Editing a nanobody against S-adenosylmethionine decarboxylase

The binder covers a largely helical surface of the S-adenosylmethionine decarboxylase proenzyme from Actinomycetes, where hydrophobic side chains lie among acidic and polar ones. All structures here come from computer models, and every effect on binding is a prediction drawn from them, not a measurement.

Target: MSALAPIGEFHGRHVVAQLAGVEGALLDDVVYLEQALHMAAVEAGAKVRQVVSERFEPHGVTVVAILSESHATLHTYPEIGACYVDIFTCGDSADPENAVRVLLTALRPQTHESTTIERGMPSSADDQPQGAAR

Starting nanobody: DVQLQESGGGSVQAGGSLTLSCTASGLIISRYAVGWYRQAPGKERELIATIFRRDVTLYKDSVQGRFIITRDNTGDNTKSTVTLQMNRLKPEDTAVYYCNTYNPSTGEETWGQGTRVTVSS

Modelled complex:
Amino acid sequence: MSALAPIGEFHGRHVVAQLAGVEGALLDDVVYLEQALHMAAVEAGAKVRQVVSERFEPHGVTVVAILSESHATLHTYPEIGACYVDIFTCGDSADPENAVRVLLTALRPQTHESTTIERGMPSSADDQPQGAAR
Amino acid sequence: DVQLQESGGGSVQAGGSLTLSCTASGLIISRYAVGWYRQAPGKERELIATIFRRDVTLYKDSVQGRFIITRDNTGDNTKSTVTLQMNRLKPEDTAVYYCNTYNPSTGEETWGQGTRVTVSS
Repeated sequence: MSALAPIGEFHGRHVVAQLAGVEGALLDDVVYLEQALHMAAVEAGAKVRQVVSERFEPHGVTVVAILSESHATLHTYPEIGACYVDIFTCGDSADPENAVRVLLTALRPQTHESTTIERGMPSSADDQPQGAAR
Repeated sequence: DVQLQESGGGSVQAGGSLTLSCTASGLIISRYAVGWYRQAPGKERELIATIFRRDVTLYKDSVQGRFIITRDNTGDNTKSTVTLQMNRLKPEDTAVYYCNTYNPSTGEETWGQGTRVTVSS
């Protein structure tokens, strides 16, 4: 993720997380979840373009934030106190782990797990796959 | 029509305190994320404190522990007010302070006119 190879190089960090032991009332509160995800994206250093949400019967909410060149989402399961989160940000100045910290503050789960995935093609390399090397 | 009005700015000596207020008309402020921004001369506007639904608060590191954002929403028949209590003020806190509301569901954003804070050494 270096400015040395800006053409043809696209890099991002993708955090996936699952929150457990969340109070169910928070997980059905659409307005709260929209605000929490929006602030999470802002704190990650992302520019938020649009937030959309859907409430499901009998329970649960999905929120999607469209960011410049990326996205953030959450999905809630109030019946089991769970929230699944994915935050994808592009560029060197964005840090999706800051988004997770906001969501931990807002949702106060008893436990959580997260994994960060680095994404991007090799710098300035051609985009053809190499042979079946291991 | 939504209107935001800041008040409480002024001049204070370093180490002093000020309380800023943001009063909204035309909306129920507790349904919005409310932020305080500041803009020092020659600098870009920066978000320093936020309060949103269920009174969740977020602070920029430079003000954490010194500034306190709170919301007083008496819902019935009075305007909602968001305050920023600023303690242990430093000359670096000198700026114009702006209140902002944002509704993620609609993308609606409203700014106040700003209130000047000057901290002298």

Residues are numbered sequentially along each chain, not by an antibody scheme. Edits are always in the binder, whose binding loops are CDR1, CDR2 and CDR3. Each mutant is made from, and compared with, the best design so far.

1. Problem: Does predicted binding survive Y32R and A33G intact? Solution: No, it weakens greatly. Both CDR1 positions only graze target Gln35, before and after. Binder Leu47 gains target Met39, while binder Arg53 stops packing against target Asp29. These small changes do not explain so large a drop.

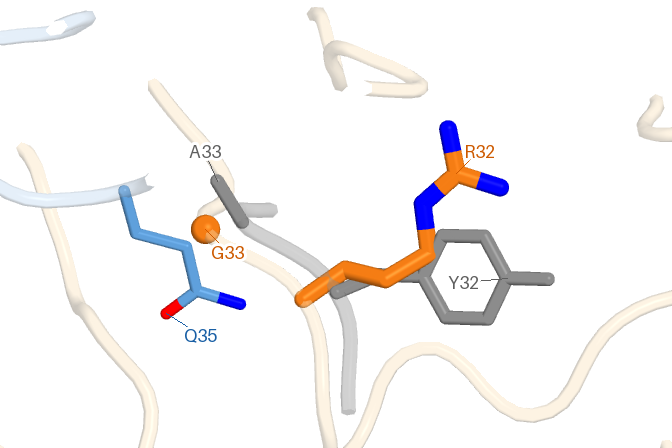
A33G and Y32R beside target Gln35, with old side chains gray, new ones orange and target residues blue. Only one of the repeated predictions is pictured each time, with dashes for its possible hydrogen bonds; only those that persist from model to model count as bonds in the text.

2. Problem: Are Y32F, L58F and Y102A a good idea for binding? Solution: No, predicted binding drops sharply. In CDR2, Phe58 keeps target Val102 and trades Met39 for Glu43 and Thr105. Phe32 still skims target Gln35, and Ala102 in CDR3 still meets target His38, but binder Arg53 and Pro104 lose packing. Removing the ring at binder position 102 may be costly, though no edit is isolated.

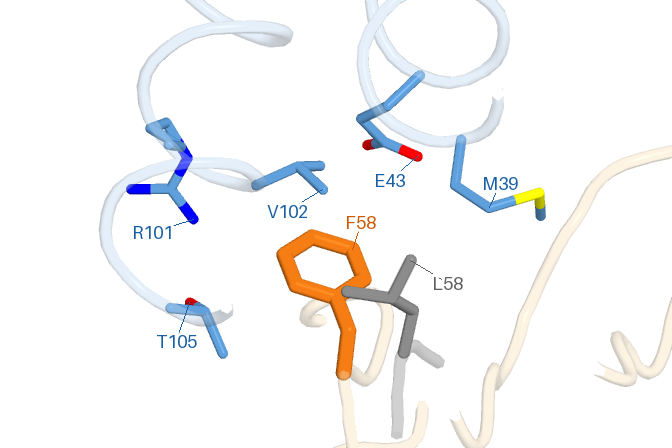
L58F with target Met39, Glu43, Arg101, Val102 and Thr105.

3. Problem: Suppose R31L and S105N were present. Would this be a poorer binder? Solution: Yes, a far poorer one, by prediction. Binder Arg31 in CDR1 makes a backbone hydrogen bond to target Gln35, whereas Leu31 has no stable partner. In CDR3, Ser105 hydrogen-bonds to target Glu34, whereas Asn105 only brushes target Arg101. The binder shifts, perhaps because both polar anchors are gone.

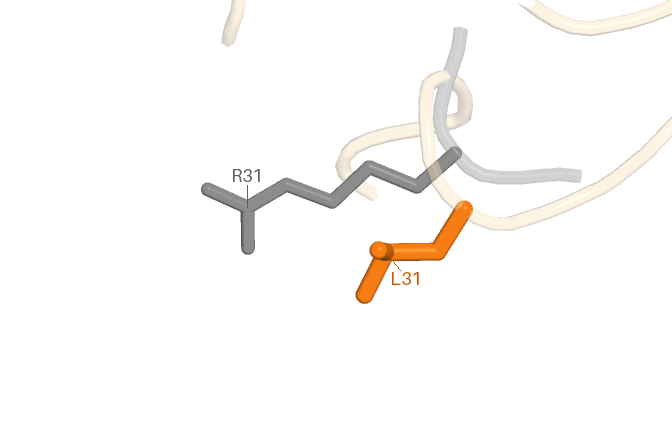
R31L, with the old binder laid onto the new pose and no target residue near enough to draw.

4. Problem: Is the mutant with R53I and V56T better, worse or the same? Solution: About the same in predicted binding, so it is not kept. In CDR2, Ile53 gives up arginine's salt bridge to target Asp29 but still lies against target Val31 and Tyr32 and keeps the backbone bond to Gln35. Thr56 adds a hydrogen bond to target Tyr32, which may offset the lost charge pair.

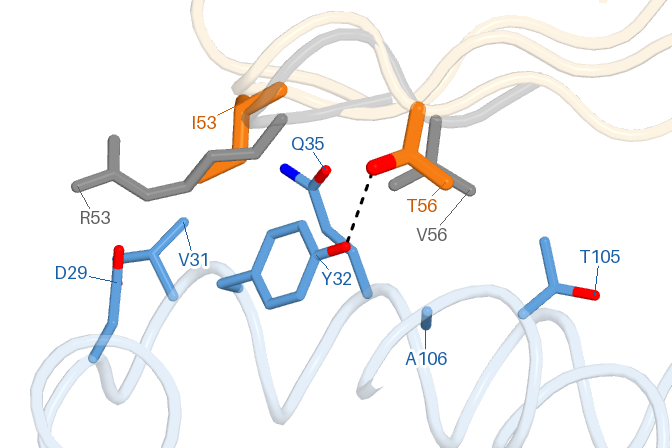
R53I and V56T with target Asp29, Val31, Tyr32 and Gln35.

5. Problem: What do I29L, R31L and R53I do to affinity? Solution: They are predicted to reduce it greatly. The model cannot place this mutant reliably, so its contacts are unknown. Binder Ile29 has no stable contact to lose, but both replaced arginines bond to target Gln35. R53I is tolerated in mutant 4, while R31L also appears in mutant 3, making it a suspect without proving the case.

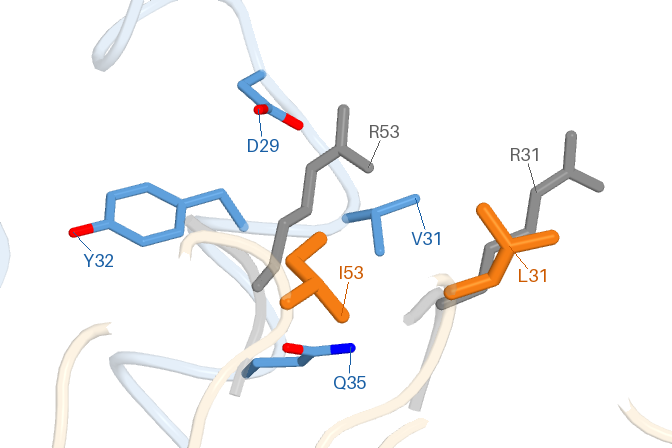
R53I and R31L, laid onto the earlier design's pose, with target Asp29, Val31, Tyr32 and Gln35.

6. Problem: Would ordering R54Y with G107N give me a better binder? Solution: Yes, the prediction is a better one, and both edits are carried forward. In CDR2, Tyr54 keeps the packing on target Leu26 and Tyr32 and replaces a salt bridge to Asp29 with a hydrogen bond. Its ring and hydroxyl plausibly suit this mixed patch. In CDR3, where glycine has no lasting contact, Asn107 rests on target Gln50 and hydrogen-bonds to the Val51 backbone. Binder Ala33 also gains a backbone bond to target Gln35. Either edit could be responsible.

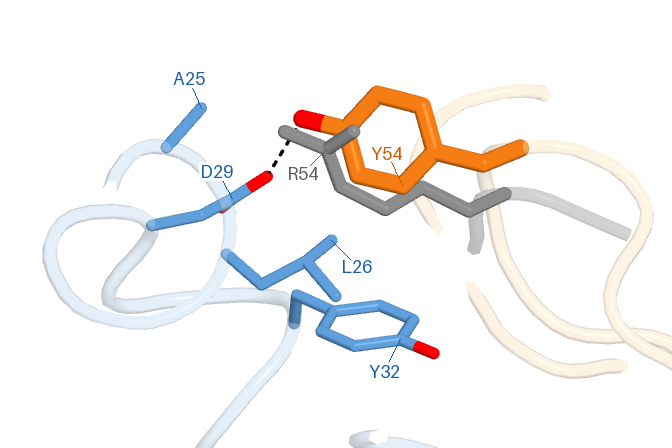
R54Y with target Ala25, Leu26, Asp29 and Tyr32.

7. Problem: Does modelled binding come through V56L and N103Y intact? Solution: No, it weakens severely. Binder Val56 now sits on target Thr105, and Leu56 moves to Ala106 and Arg108 instead. Binder Leu58 also loses target Thr105, and Leu47 loses Glu43. Position 103 in CDR3 stays off the target either way. Leucine's shape may unsettle CDR2, or Tyr103 may act indirectly.

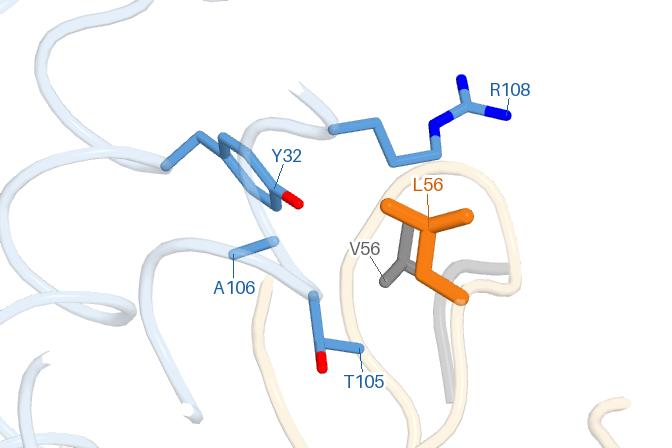
V56L with target Tyr32, Thr105, Ala106 and Arg108.

8. Problem: R53K with Y54R: good idea or bad idea? Solution: Bad idea by the predictions, as binding drops. Lys53 matches arginine's salt bridge to target Asp29 and its packing on target Tyr32. Arg54 keeps target Leu26 and Tyr32 and regains its own bridge to Asp29, but binder Phe52 loses target Tyr32. This patch may prefer a ring to a second positive charge.

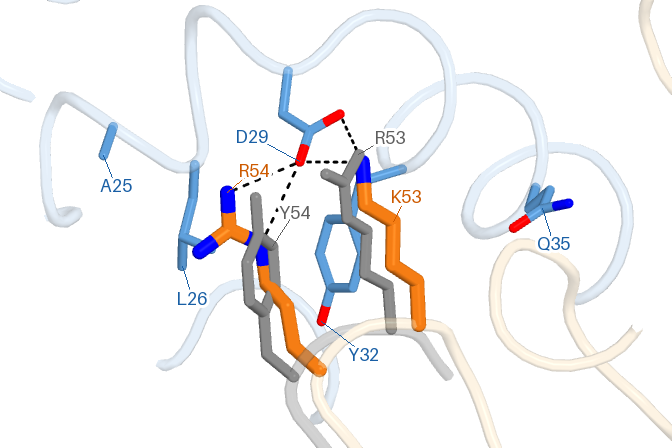
Y54R and R53K with target Leu26, Asp29, Tyr32 and Gln35.

9. Problem: Suppose R53K and L58F were present. Would predicted binding suffer? Solution: No, it improves, and both edits are kept. Lys53 again preserves arginine's contacts. Phe58 retains leucine's hold on target Val102 and Thr105 and extends to Glu43 and Arg101, although binder Leu47 loses target Met39 and Glu43. The broader ring is the likelier contributor, but it is not tested alone, and it does not rescue mutant 2.

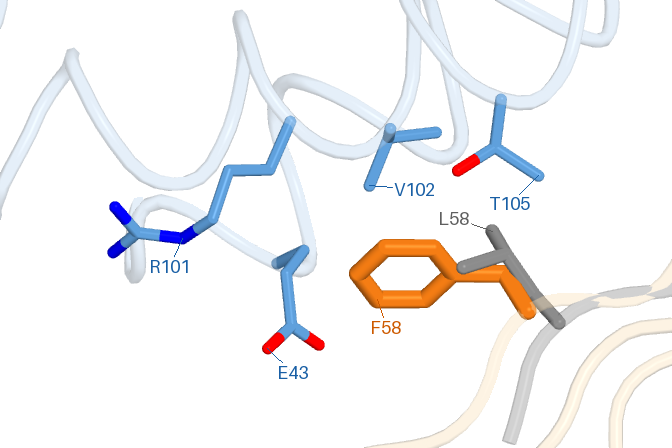
L58F with target Glu43, Arg101, Val102 and Thr105.

10. Problem: Do F58I and Y102R leave the design better, worse or the same? Solution: Much worse, in the model. Ile58 keeps only target Val102 from the ring's patch. Binder Tyr102 packs against target His38 and Val51 and hydrogen-bonds to Gln35 and the Val51 backbone. Arg102 engages only His38, albeit with a hydrogen bond. Each replacement covers less surface, so both may contribute.

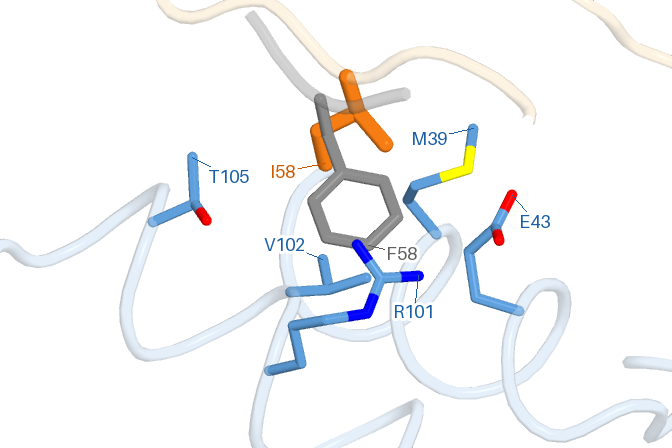
F58I with target Met39, Glu43, Arg101, Val102 and Thr105.

11. Problem: What do Y32H, T50I and F58S do to computed affinity? Solution: They reduce it. Binder His32 keeps target Gln35 but loses Val31. In CDR2, Ile50 sits on target Met39 just as threonine does. Little Ser58 touches only target Thr105, giving up Glu43, Arg101 and Val102. That lost coverage is the most visible cost.

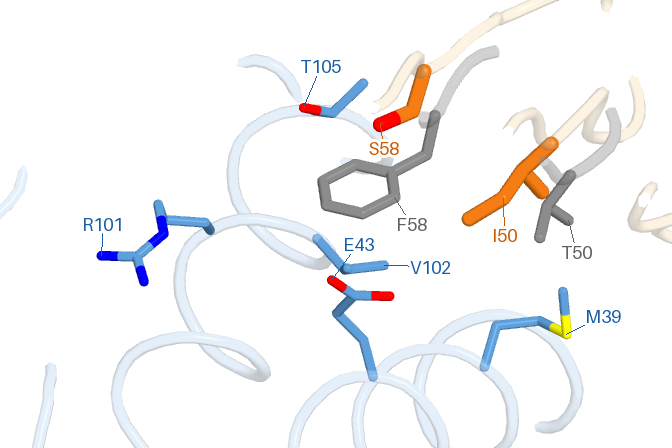
F58S and T50I with target Met39, Glu43, Arg101, Val102 and Thr105.

12. Problem: Would ordering F58H with Y102N give me a better binder? Solution: No, a worse one is expected. His58 keeps target Arg101 and Val102 and hydrogen-bonds to Thr105, but loses Glu43. Asn102 retains target His38 and the backbone bond to Gln35, yet no longer reaches Val51. Smaller polar groups seem to replace these rings only in part.

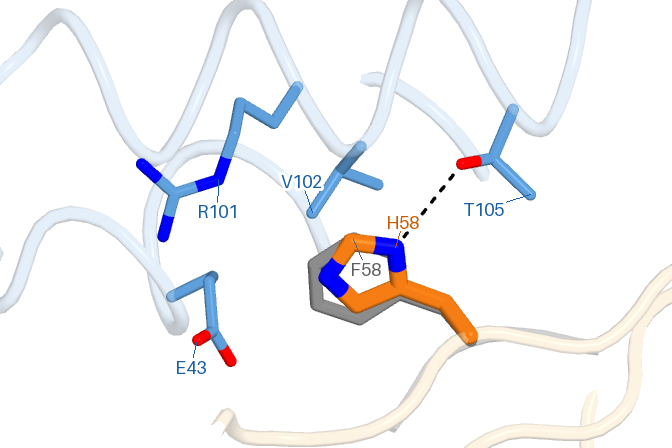
F58H with target Glu43, Arg101, Val102 and Thr105.

13. Problem: Does predicted binding survive Y32F, F52Y and P104D? Solution: No, it falls steeply. Binder Phe32 loses target Val31 and only grazes Gln35. In CDR2, Tyr52 keeps target Tyr32 and Met39 but loses Ala36 and Val102, so a hydroxyl may fit this hydrophobic patch poorly. In CDR3, Asp104 gains a hydrogen bond to target His38 but puts a negative charge beside Glu34, where proline is neutral. Repulsion probably adds to the cost.

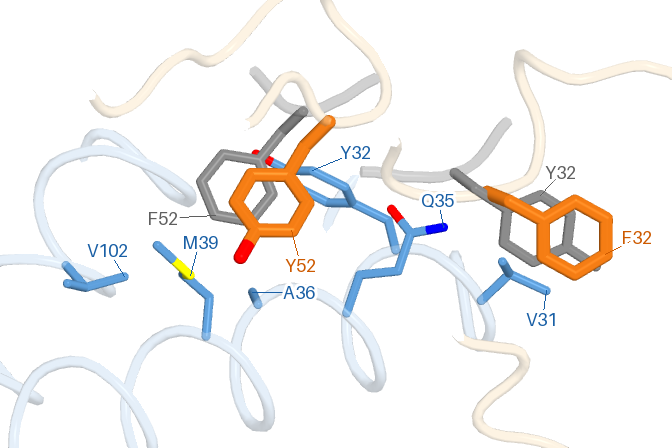
F52Y and Y32F with target Val31, Tyr32, Gln35, Ala36, Met39 and Val102.

14. Problem: Are F52G and Y54R a good idea? Solution: No, predicted binding collapses, and no dependable binding position emerges. Glycine removes the ring that spans target Tyr32, Ala36, Met39 and Val102, while arginine replaces the ring on target Leu26 and Tyr32. Other designs dock with Arg54, so losing Phe52 is probably the greater harm.

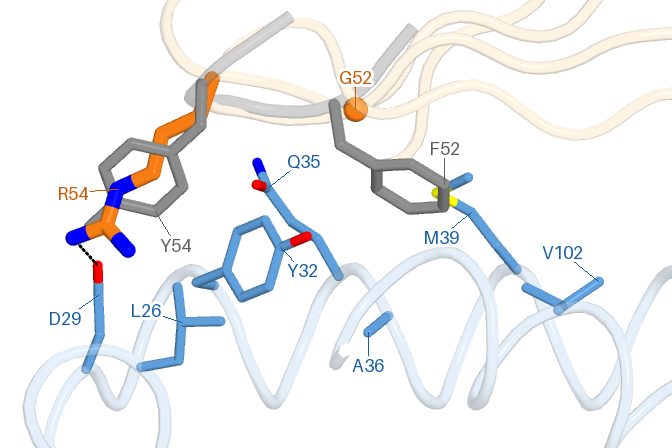
F52G and Y54R with target Leu26, Asp29, Tyr32, Ala36, Met39 and Val102.

15. Problem: Suppose G35R, N100D and Y102M were present. Would the binder be poorer? Solution: Yes, far poorer in the model. Binder positions 35 in CDR1 and 100 in CDR3 start out just brushing target Met39. Arg35 merely skims target His38, and Asp100 has no stable contact. Met102 keeps target His38 but loses Gln35 and Val51. The edits seem to sacrifice tyrosine's reach while adding charges without partners.

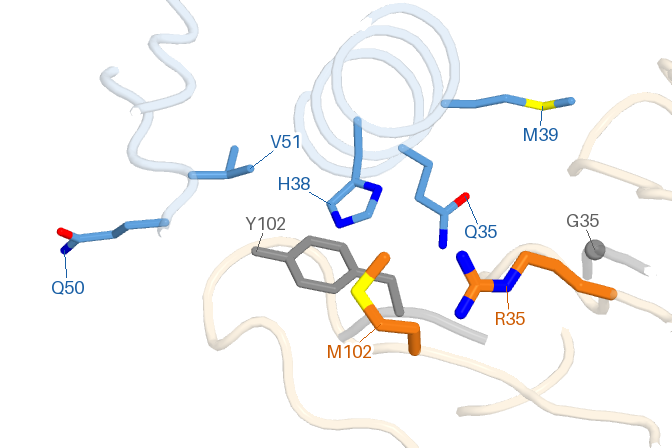
Y102M and G35R with target Gln35, His38, Met39, Gln50 and Val51.

16. Problem: Is the mutant with Y32T, N100F and Y102H better, worse or the same? Solution: Far worse in predicted binding. Binder Thr32 loses target Val31 and hardly meets Gln35. Phe100 gains packing on target His38 and Met39. His102 holds target Gln35 and His38 but, like the other replacements for Tyr102, misses Val51. The added ring apparently cannot make up for these losses.

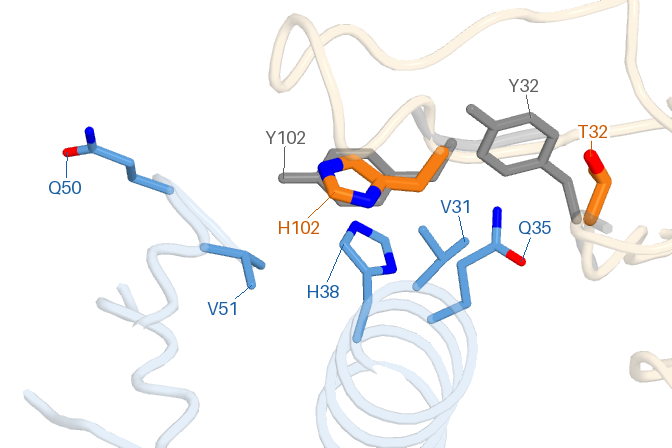
Y102H and Y32T with target Val31, Gln35, His38, Gln50 and Val51.

17. Problem: What do I28D, Y32N and V56I do to predicted affinity? Solution: They raise it, and all three are kept. Position 28 in CDR1 stays clear of the target. Binder Asn32 gives up target Val31 but adds a hydrogen bond to Gln35. Ile56 reaches target Ala106 and Arg108 while holding Thr105, which leucine loses in mutant 7. Branching near the backbone, as in valine, may help it stay seated. The credit cannot be divided.

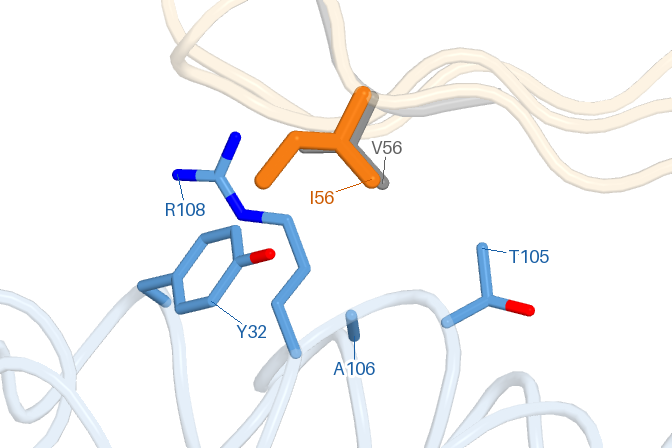
V56I with target Tyr32, Thr105, Ala106 and Arg108.

18. Problem: Would ordering F52S with Y54Q give me a better binder? Solution: No, a far worse one is predicted, with no reliable docked arrangement. Binder Phe52 spans target Tyr32, Ala36, Met39, Val102 and Ala106, while Tyr54 covers Leu26 and Tyr32 and bonds to Asp29. Serine and glutamine probably offer too little nonpolar surface to replace them.

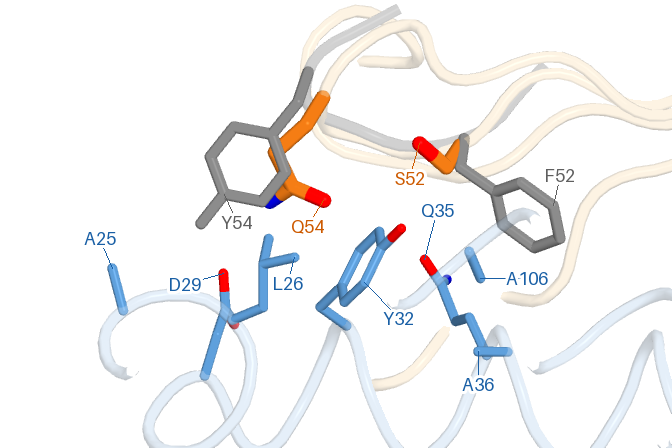
F52S and Y54Q, laid onto the earlier design's pose, with target Leu26, Asp29, Tyr32, Ala36 and Ala106.

The best design overall is mutant 17, carrying I28D, Y32N, R53K, R54Y, V56I, L58F and G107N. It is predicted to bind far better than the starting nanobody, and its interface is modelled with confidence.

Final nanobody: DVQLQESGGGSVQAGGSLTLSCTASGLDISRNAVGWYRQAPGKERELIATIFKYDITFYKDSVQGRFIITRDNTGDNTKSTVTLQMNRLKPEDTAVYYCNTYNPSTNEETWGQGTRVTVSS

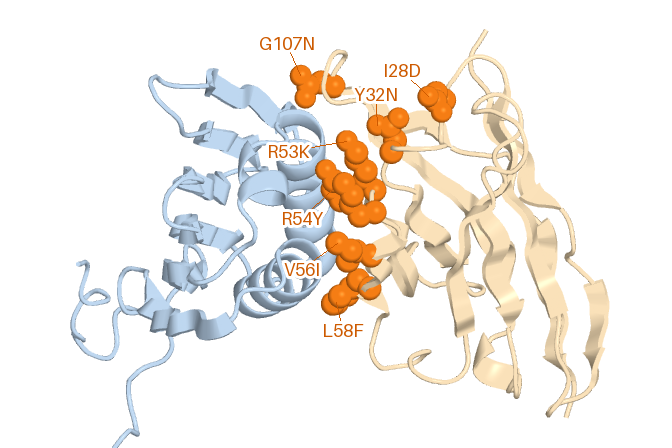
The whole final complex, with the target pale blue, the binder pale orange and side chains that differ from the start as orange spheres.

What does this target want from a binder? The predictions favor an aromatic CDR2: Phe52 on the hydrophobic patch around target Ala36 and Met39, Tyr54 over target Leu26 and Tyr32 with its hydroxyl available to Asp29, and Phe58 across target Val102 and Thr105. Between them, Lys53 pairs with target Asp29, and Ile56 adds branched hydrophobic packing along Thr105 and Ala106.

Around this core they favor polar partners. Binder Asn32 and the Ala33 and Tyr102 backbones bond to target Gln35. The Tyr102 ring spans target His38 and Val51, and binder Asn107 bonds to the Val51 backbone. In the framework, Lys60 and Asp61 form salt bridges with target Glu43 and Arg101.

The predictions argue against replacing Phe52 or Tyr102, shrinking Phe58, placing leucine at binder positions 31 or 56, and setting an acid beside target Glu34. Because every mutant combines edits, each of these preferences remains an inference.